Scientist: The target is DNA polymerase sliding clamp 1 (pcn1) from Pyrobaculum aerophilum: MAKQVLTYIDAKEFAYIIDSISVLVEEANFLIRNDGLYLRALDVSRTAMVDLAIPKESFEEFPEVEELRFGLNFKELKKLLRRVKKGDKISMEFEEGRVRIKLIGKSVRSIVVPSIEVVGEELPTPKVVYTAMVKAASDVLATAVKDADAVADEVKFEASEEALIISASSDKGEVEVKLDKNSELVYEFDVKEPASARFSLEYLVDITSKTSKISDIVTIELATAKPIYLSFDIPAGGKISYFIAPRVE

The starting antibody Fv, numbered sequentially along each chain, is: VH: QVQLQQSGPGLVKPSQTLSLTCAISGDSVSSNSAAWNWIRQSPSRGLEWLGRTYYRSKWYNDYAESVKSRITINPDTSKNQFSLQLNSVTPEDTAVYYCARDETPQASMEDYFGTGAFDIWGQGTMVTVSS VL: DIQMTQSPSSLSASVGDRVTITCRTSQSISSYLNWYQQKPGKAPKLLIYAASSLQSGVPSRFSGSGSGTDFTLTISSLQPEDFATYYCQQSYTFGQGTKVEIK

Predicted complex (target, then binder):
């Protein structure tokens, strides 16, 4: 029986990845294929989707399998991951009905958790033709979204040929953040057609806060009244990304 | 009960515009839980989705890449109808044309999966493109 | 683009037979696969949505199953009114059809 072990060299980065996923869901299925680790999940209201892809090359050890599926509850996993220290590795050994998780540093600390059955369908990639793309400093987006949350429960993204405008308005006040295409904090700016859409702030503050610990750069894609796509490159390889459905007027 | 009734000419000359109408009863063309589609069927290509129109606070259209440059689908809220216009037709556009409804949830990611089922269909209109 | 291949393209069967039709997609995307029945001169009729959910008013002898790239429509006991062409559909793509004929 082939050993089914996955080892990620930066356990702290892996912890940030788990924190980022857990913004939307308390439990989800991981899918291990011969080329990488994958996860795709919708929140309970089905208005937001998280997509994780980490190629096998990003792992120190990776199982030799065609396909292996495991459901994990993030509440228990996060308790262990709070004990991660800088320089620790994380190892997962997949056994029938359970996963042995090890934090490997000066000492080895381990727990065994059940592999749970998470009910859900396989999720397709959203069919959206985006007309605007902006790459920017991730902490700038996190700050803009946090400022919007202070005054409203929804935020408007407007991309023009000159700038991306992130704004919110309510009886409490107004916020506008302008990311000019020539700003030092905007790394790429490609607007083929202007785009405008409004989104719930329900998850955006936590998504941008958690993911800014993974990546200094966010890729933002927009089309008028279509889901926003937020993507964050993982330093060790791969990507964590989100789709959020637009608000309807 | 929701019903779709099609109308329009069955013969169109090459290079002209094919124009069809689908009348809706038992539902609204501006329903925020539905999308209104045109689908055609020919022996050479089988069933082929052409495009849709739908209302989600504003009107939106999605068109198949194969006809995107030639197609227009318009709602008419006063008559509770939606139309198909296909410009510059050729004999390869000869087909039976159907209008169809799909139901999609409002304000969810499922609107964007492209997985809606076509639960109500019009009776079909045979359109021949011939000199 | 998703490519949809149905098998077989036609079959002959007798009343009472169990009939199985398969649909293979070019990529694994979801359980969001639909099945339609079409009789000559008529519009398609939705039978199964989301791979296995029976549309209202459709007889229980029809069932759907599958996931990933392989999906199946089953007619447990073929009836005279079931001789028709069957199509699968996912996204905005339809399969080429399977004609079920009387033997």
């Amino acid at each position: 029986m082939a050993k089914q072990v996955l080892t990620y060299i930066d356990a702290k980065e892996f912890a940030y990845i788990i924190d980022s996923i857990s913004v939307l869901v308390e439990e989800a299925n991981f899918l291990i294929r011969n080329d990488g680790l994958y996860l795709r999940a919708l929140d309970v209201s089905r208005t937001a989707m998280v997509d994780l892809a980490i190629p096998k090359e990003s792992f120190e050890e990776f199982p030799e399998v065609e396909e292996l599926r495991f459901g994990l509850n993030f509440k228990e996993l996060k308790k262990l991951l709070r004990r991660v220290k800088k320089g620790d590795k994380i190892s997962m050994e997949f056994e029938e009905g359970r996963v042995r998780i090890k934090l490997i540093g000066k000492s080895v600390r381990s727990i065994v958790v059940p592999s749970i059955e998470v009910v859900g369908e396989e999720l397709p990639t959203p069919k959206v033709v985006y007309t605007a793309m902006v790459k920017a400093a991730s902490d700038v987006l996190a700050t803009a979204v946090k400022d919007a949350d202070a005054v409203a429960d929804e935020v408007k993204f407007e991309a023009s040929e000159e700038a991306l405008i992130i704004s919110a308005s309510s009886d409490k006040g107004e916020v506008e953040v302008k990311l000019d295409k020539n700003s030092e904090l905007v790394y790429e700016f490609d607007v083929k057609e202007p785009a405008s859409a409004r989104f719930s702030l329900e998850y955006l503050v936590d998504i941008t806060s958690k993911t800014s610990k993974i990546s200094d750069i966010v890729t933002i894609e927009l089309a008028t009244a279509k889901p926003i796509y937020l993507s964050f490159d993982i330093p060790a390889g791969g990507k964590i990304s989100y789709f959020i459905a637009p608000r309807v007027e | 009960q929701v019903q779709l009734q099609q109308s329009g000419p069955g013969l169109v000359k090459p290079s002209q515009t094919l124009s069809l109408t689908c009348a809706i009863s038992g539902d609204s063309v501006s329903s925020n839980s539905a999308a209104w589609n045109w689908i055609r069927q020919s022996p050479s290509r089988g069933l082929e989705w052409l495009g849709r129109t739908y209302y989600r606070s504003k009107w939106y259209n999605d068109y198949a890449e194969s006809v995107k440059s030639r197609i227009t689908i318009n709602p008419d809220t006063s008559k509770n109808q939606f139309s198909l216009q296909l410009n510059s037709v050729t004999p390869e556009d000869t087909a039976v044309y159907y209008c169809a409804r799909d139901e999609t949830p409002q304000a969810s990611m499922e609107d964007y999966f492209g997985t809606g089922a076509f639960d109500i269909w019009g009776q079909g209109t045979m359109v021949t493109v011939s000199s | 683009d998703i490519q949809m291949t149905q098998s077989p393209s036609s079959l002959s069967a007798s009343v009472g037979d169990r009939v199985t039709i398969t649909c293979r997609t070019s990529q694994s995307i979801s359980s969001y696969l639909n099945w339609y029945q079409q009789k000559p001169g008529k519009a398609p009729k939705l039978l199964i949505y989301a791979a296995s959910s029976l549309q209202s008013g459709v007889p229980s002898r029809f069932s759907g199953s599958g996931s990933g790239t392989d999906f199946t429509l089953t007619i447990s006991s073929l009836q005279p009114e079931d001789f028709a062409t069957y199509y699968c559909q996912q996204s905005y793509t339809f399969g080429q059809g399977t004609k079920v004929e009387i033997k």

Colleague: All structures and binding changes here are a model's predictions, not measurements.

Scientist: What does heavy T104G/P105S with light A50K do?

Colleague: Predicted binding stays about the same. The heavy mutations lie in CDR-H3 and the light one in CDR-L2, but neither this variant nor the start is placed reliably enough to read contacts. The start remains our reference.

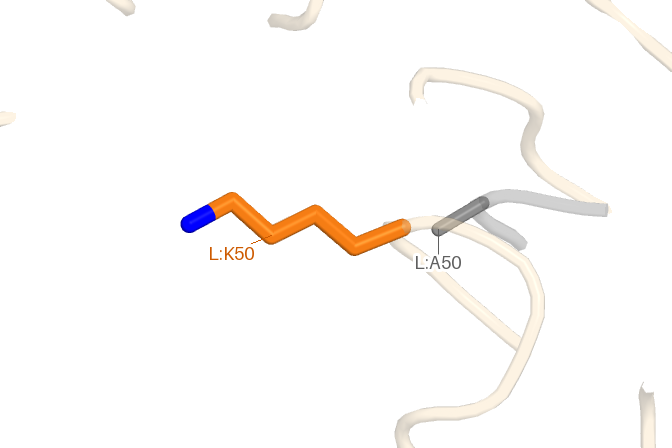
Light A50K, with the old side chain gray and the new one orange; target residues, blue when nearby, are out of range here. Throughout, dashed lines are the polar contacts of just the one model drawn; the discussion ignores those that don't recur across predictions.

Scientist: And heavy T104G/P105S/G116D?

Colleague: The modelled interaction is essentially unchanged. With an aspartate added to CDR-H3, the antibody still has no dependable position on the clamp.

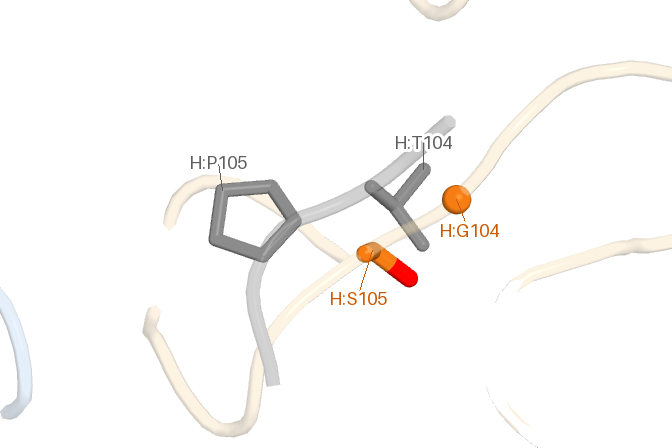
Heavy T104G/P105S, with no target residue near enough to draw.

Scientist: What about heavy T104G/P105S/T115Y?

Colleague: It is predicted to be tolerated, without benefit. Tyrosine offers CDR-H3 more aromatic surface, but the docking remains uncertain.

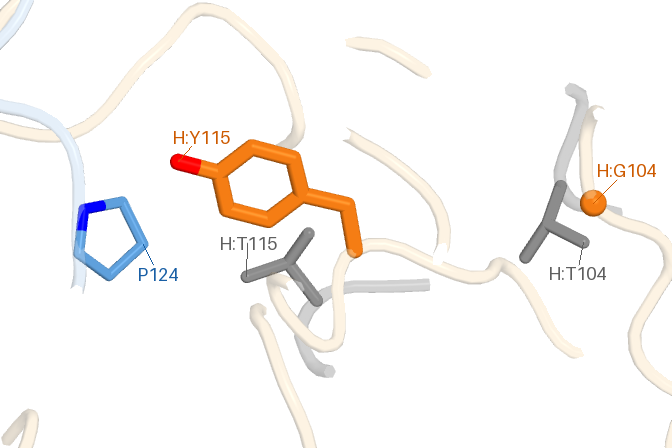
Heavy T104G/T115Y, shown with target P124.

Scientist: And heavy T104G/P105S/A107P?

Colleague: This is probably less likely to bind, by the model. Proline restricts the loop's backbone, though there are no trustworthy contacts to explain the result.

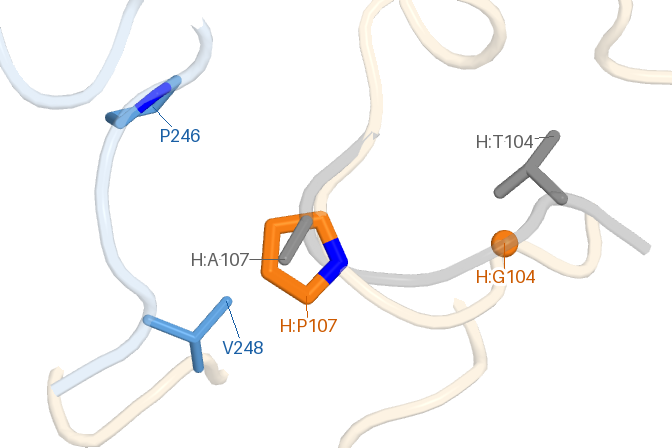
Heavy T104G/A107P with target P246 and V248.

Scientist: What happens with heavy T104G alone?

Colleague: The modelled interaction gets far stronger, and this becomes the reference. The antibody now docks convincingly, yet the glycine makes no consistent target contact. Removing the branched threonine may let CDR-H3 adopt a shape that fits the clamp. The earlier variants also carry it, so their other mutations apparently mask the benefit.

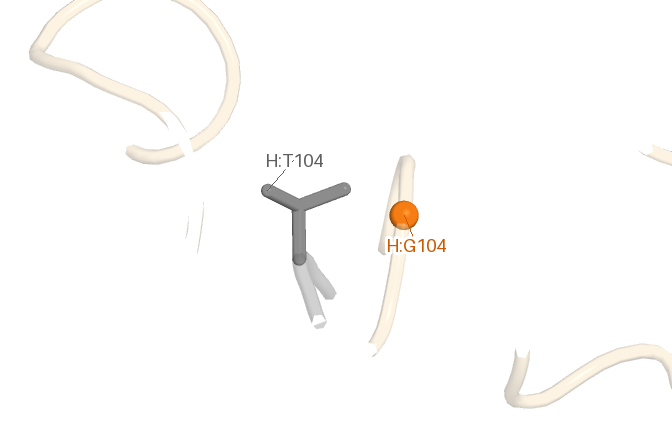
Heavy T104G, with no target residue in drawing range.

Scientist: From there, what does heavy Q106P/T115P do?

Colleague: It is predicted to be severely damaging. Neither original CDR-H3 residue holds the target, and of the prolines only heavy P106 grazes it, at V248. In CDR-H2, heavy Y54 gains a hydrogen bond to target K226, and heavy K58 gains a salt bridge to target E193 and packing against T224. However, heavy S57 loses its hold on target E249. That exchange does not readily explain so large a drop.

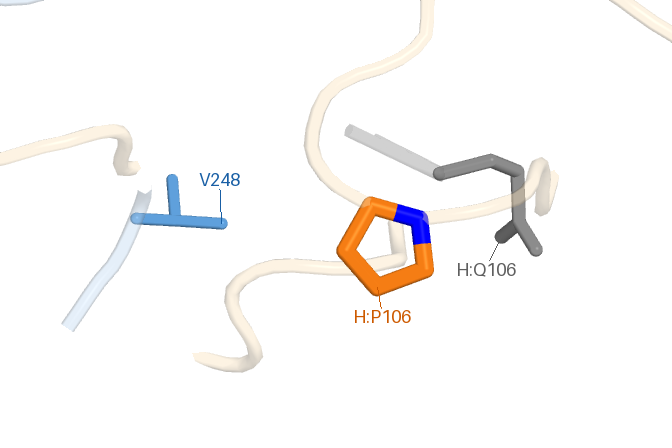
Heavy Q106P beside target V248.

Scientist: How about heavy P105S/T115R?

Colleague: Binding becomes far less likely, by the model. Neither position steadily touches the clamp in the reference, yet the variant loses its reliable placement. A changed loop shape is plausible, but the two mutations' effects cannot be separated.

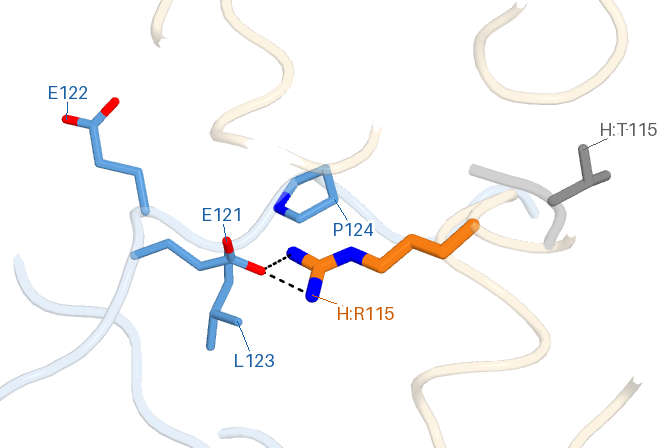
Heavy T115R with target E121, E122, L123 and P124, the old binder overlaid on the new pose.

Scientist: And heavy P105S with light S91Y?

Colleague: This pair is expected to hurt badly. Light S91, in CDR-L3, has no lasting target contact beforehand, and afterward the whole docking is uncertain. Heavy P105S is common to every poorly placed variant so far, though the bulky tyrosine could also contribute.

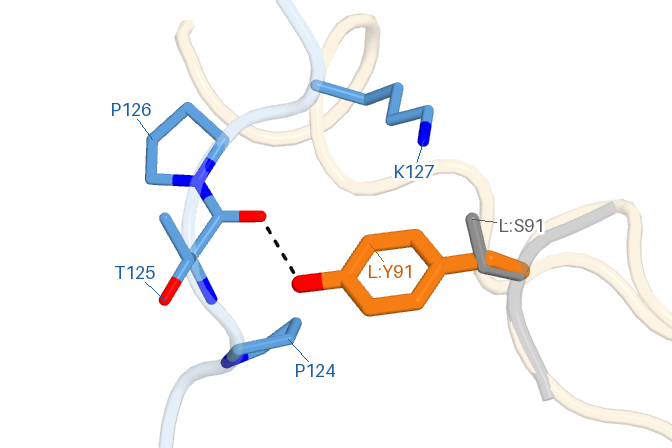
Light S91Y with target P124, T125, P126 and K127, the old binder overlaid on the new pose.

Scientist: What about heavy Q106P/T115P with light S91E?

Colleague: The modelled interaction gets slightly stronger, and all three mutations enter the reference. Light E91 forms a salt bridge with target K127, and heavy P106 rests against target V248, while heavy P115 has no steady partner. The CDR-H2 exchange seen with these prolines recurs, and heavy Y112 leaves target P126. Since the prolines alone fare so poorly, the glutamate makes the difference in this background, plausibly through its charge pairing.

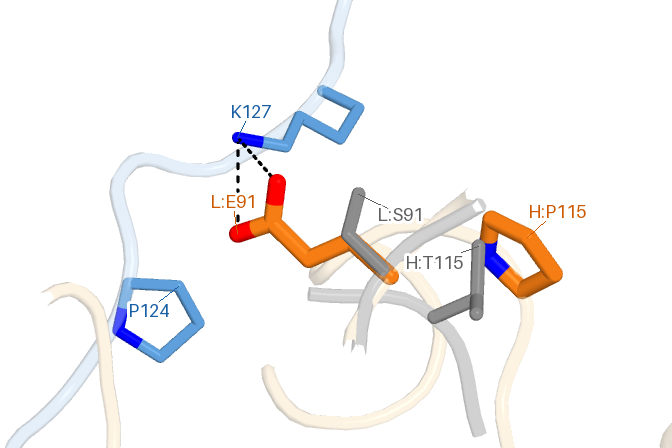
Light S91E and heavy T115P with target P124 and K127, the old binder overlaid on the new pose.

Scientist: What does heavy Y54W with light S28E do?

Colleague: Predicted binding is far weaker. Tryptophan lacks the tyrosine hydroxyl, and the hydrogen bond to target K226 gives way to a glancing touch. In CDR-L1, light S28 had a hydrogen bond to target E122; the glutamate instead pairs with target R33 but sits near the like-charged E67. Despite some new contacts elsewhere, heavy K58 loses its salt bridge and heavy P106 its packing. Either mutation could be responsible.

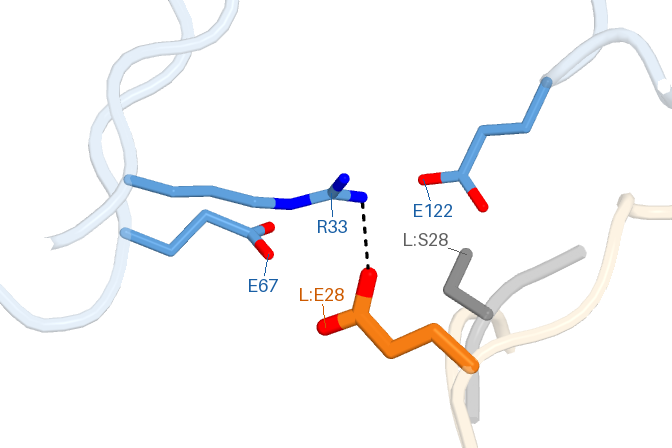
Light S28E with target R33, E67 and E122.

Scientist: And light S31N/E91Y?

Colleague: It is expected to hurt, though with some doubt. Light position 31, in CDR-L1, loses its backbone hydrogen bond with target E122, and the neutral tyrosine cannot keep the salt bridge to target K127. Heavy S108 also loses its bond to target R46. Gains such as heavy N32 reaching target V248 and E249 seem not to compensate.

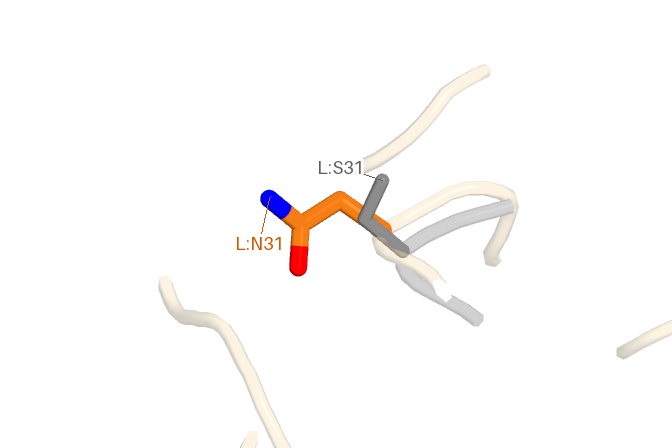
Light S31N, the old binder overlaid on the new pose, with no target residue close enough to show.

Scientist: What about heavy P105S with light E91S?

Colleague: That is predicted to be advantageous, and it becomes the reference. Neither serine steadily contacts the target. The salt bridge to target K127 goes, as do the light chain's hydrogen bonds to target E122, while light I29 replaces light S30 against target P124. These contacts hardly explain the gain. However, only heavy P105S separates this design from the earlier heavy Q106P/T115P variant, so it helps in this background. Perhaps the loop fits more easily with one proline across heavy positions 105 and 106 than with two or none.

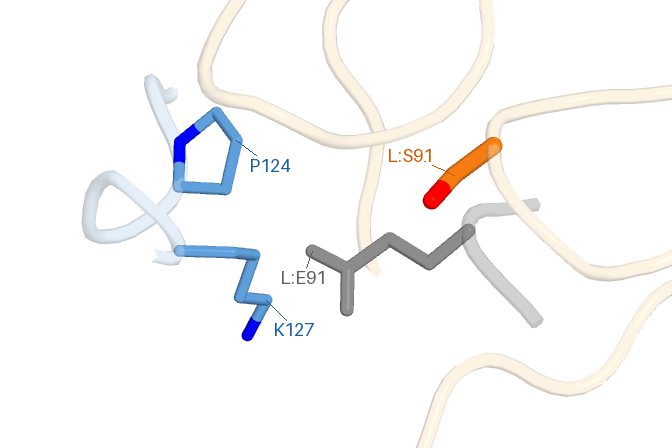
Light E91S with target P124 and K127.

Scientist: How does heavy P115V/G116D with light A50Y fare?

Colleague: The model treats it as tolerated, with no real change, so the reference stays. None of these positions consistently touches the target before or after. Contacts shift elsewhere: light Y32 replaces light I29 at target P124, heavy F113 reaches target L42, and heavy Y112 leaves target K226.

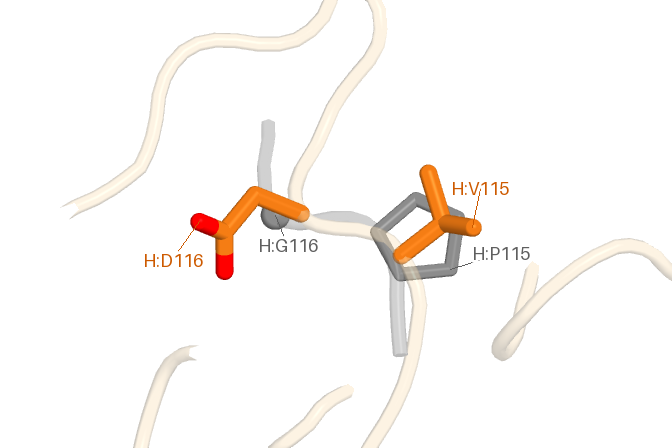
Heavy P115V/G116D, with no target residue near enough to draw.

Scientist: And heavy M109I/G116D with light S91E?

Colleague: The modelled interaction gets slightly weaker. Heavy M109, in CDR-H3, fills a largely hydrophobic pocket lined by target L42, T47, A48, P126, P227, F243, I244 and A245. Isoleucine keeps most of that packing and the backbone hydrogen bond with target R46, trading P126 for M49. Light E91 regains its salt bridge, while heavy Y112 shifts from target V128 and K226 to P126. Flexible methionine may fit better than branched isoleucine, but this variant does not isolate that mutation.

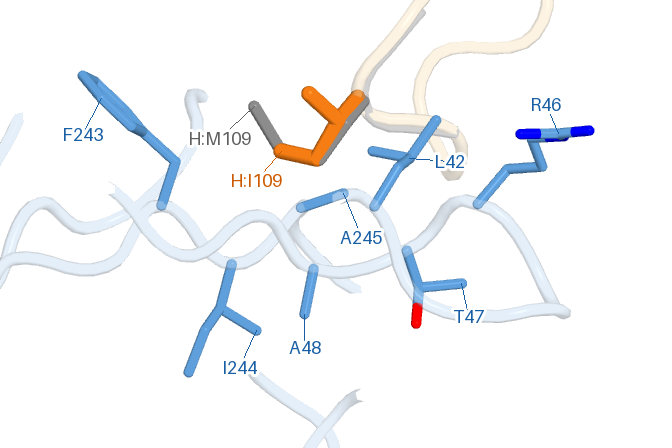
Heavy M109I among target L42, R46, T47, A48, F243, I244 and A245.

Scientist: What does heavy S57L/K58Y/M109W do?

Colleague: It is far less likely to bind, by the model, and no reliable docking remains. In the reference, heavy S57 only brushes target T224 and A225, but heavy K58 pairs with target E193 and heavy M109 fills the pocket. Tyrosine removes the charge, and tryptophan may be too large, though no single mutation can be blamed.

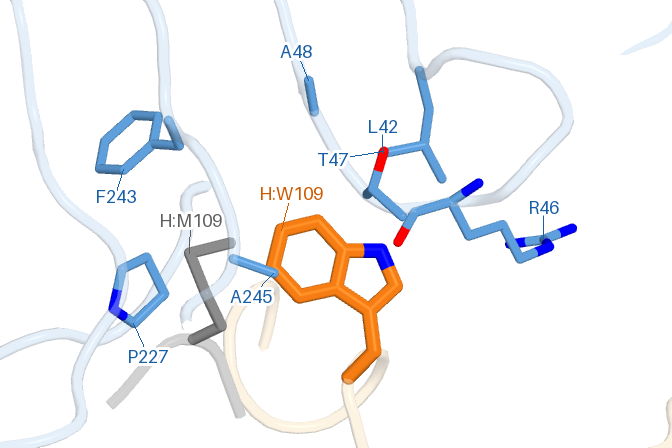
Heavy M109W with target L42, R46, T47, A48, P227, F243 and A245, the old binder overlaid on the new pose.

Scientist: Which design is best overall?

Colleague: Heavy T104G/P105S/Q106P/T115P with the original light chain. It has a confidently modelled interface and is predicted to be far more likely to bind than the start: VH: QVQLQQSGPGLVKPSQTLSLTCAISGDSVSSNSAAWNWIRQSPSRGLEWLGRTYYRSKWYNDYAESVKSRITINPDTSKNQFSLQLNSVTPEDTAVYYCARDEGSPASMEDYFGPGAFDIWGQGTMVTVSS VL: DIQMTQSPSSLSASVGDRVTITCRTSQSISSYLNWYQQKPGKAPKLLIYAASSLQSGVPSRFSGSGSGTDFTLTISSLQPEDFATYYCQQSYTFGQGTKVEIK

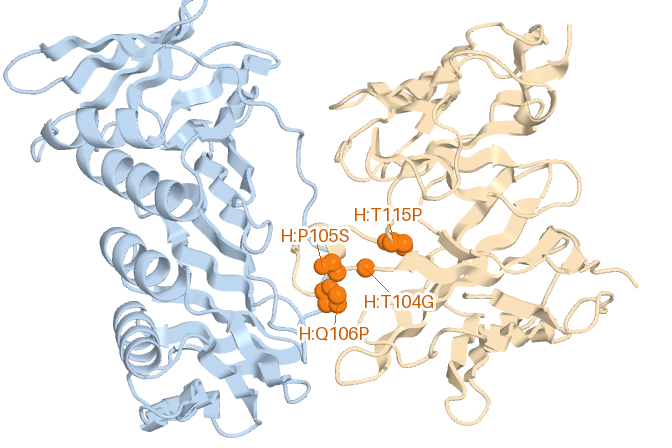
The whole final complex, with the target pale blue, the binder pale orange and side chains that differ from the start as orange spheres.

Scientist: So what does this target want from a binder?

Colleague: The predictions favor a flexible hydrophobic side chain at heavy 109, in the pocket around target L42 and F243. Aromatics extend that packing: heavy Y112 against target V128, K226, P227 and P246, and heavy F113 against target M49, L123, P124 and P126. Nonpolar heavy P106 and light I29 cover target V248 and P124, respectively.

Around this core, the modelled interface pairs acidic heavy E110 with target R46 and basic heavy K58 with target E193. Hydrogen bonds link heavy Y54 to target K226, and heavy N32, Y60 and S108 to the target backbone.

Loop shape seems to matter too. The predictions favor glycine at heavy 104, and serine at heavy 105 only in designs carrying heavy P106. A salt bridge from light 91 is dispensable. They disfavor the combinations that put tryptophan at heavy 54 or 109, remove the charge at heavy 58, or place glutamate at light 28 or tyrosine at light 91.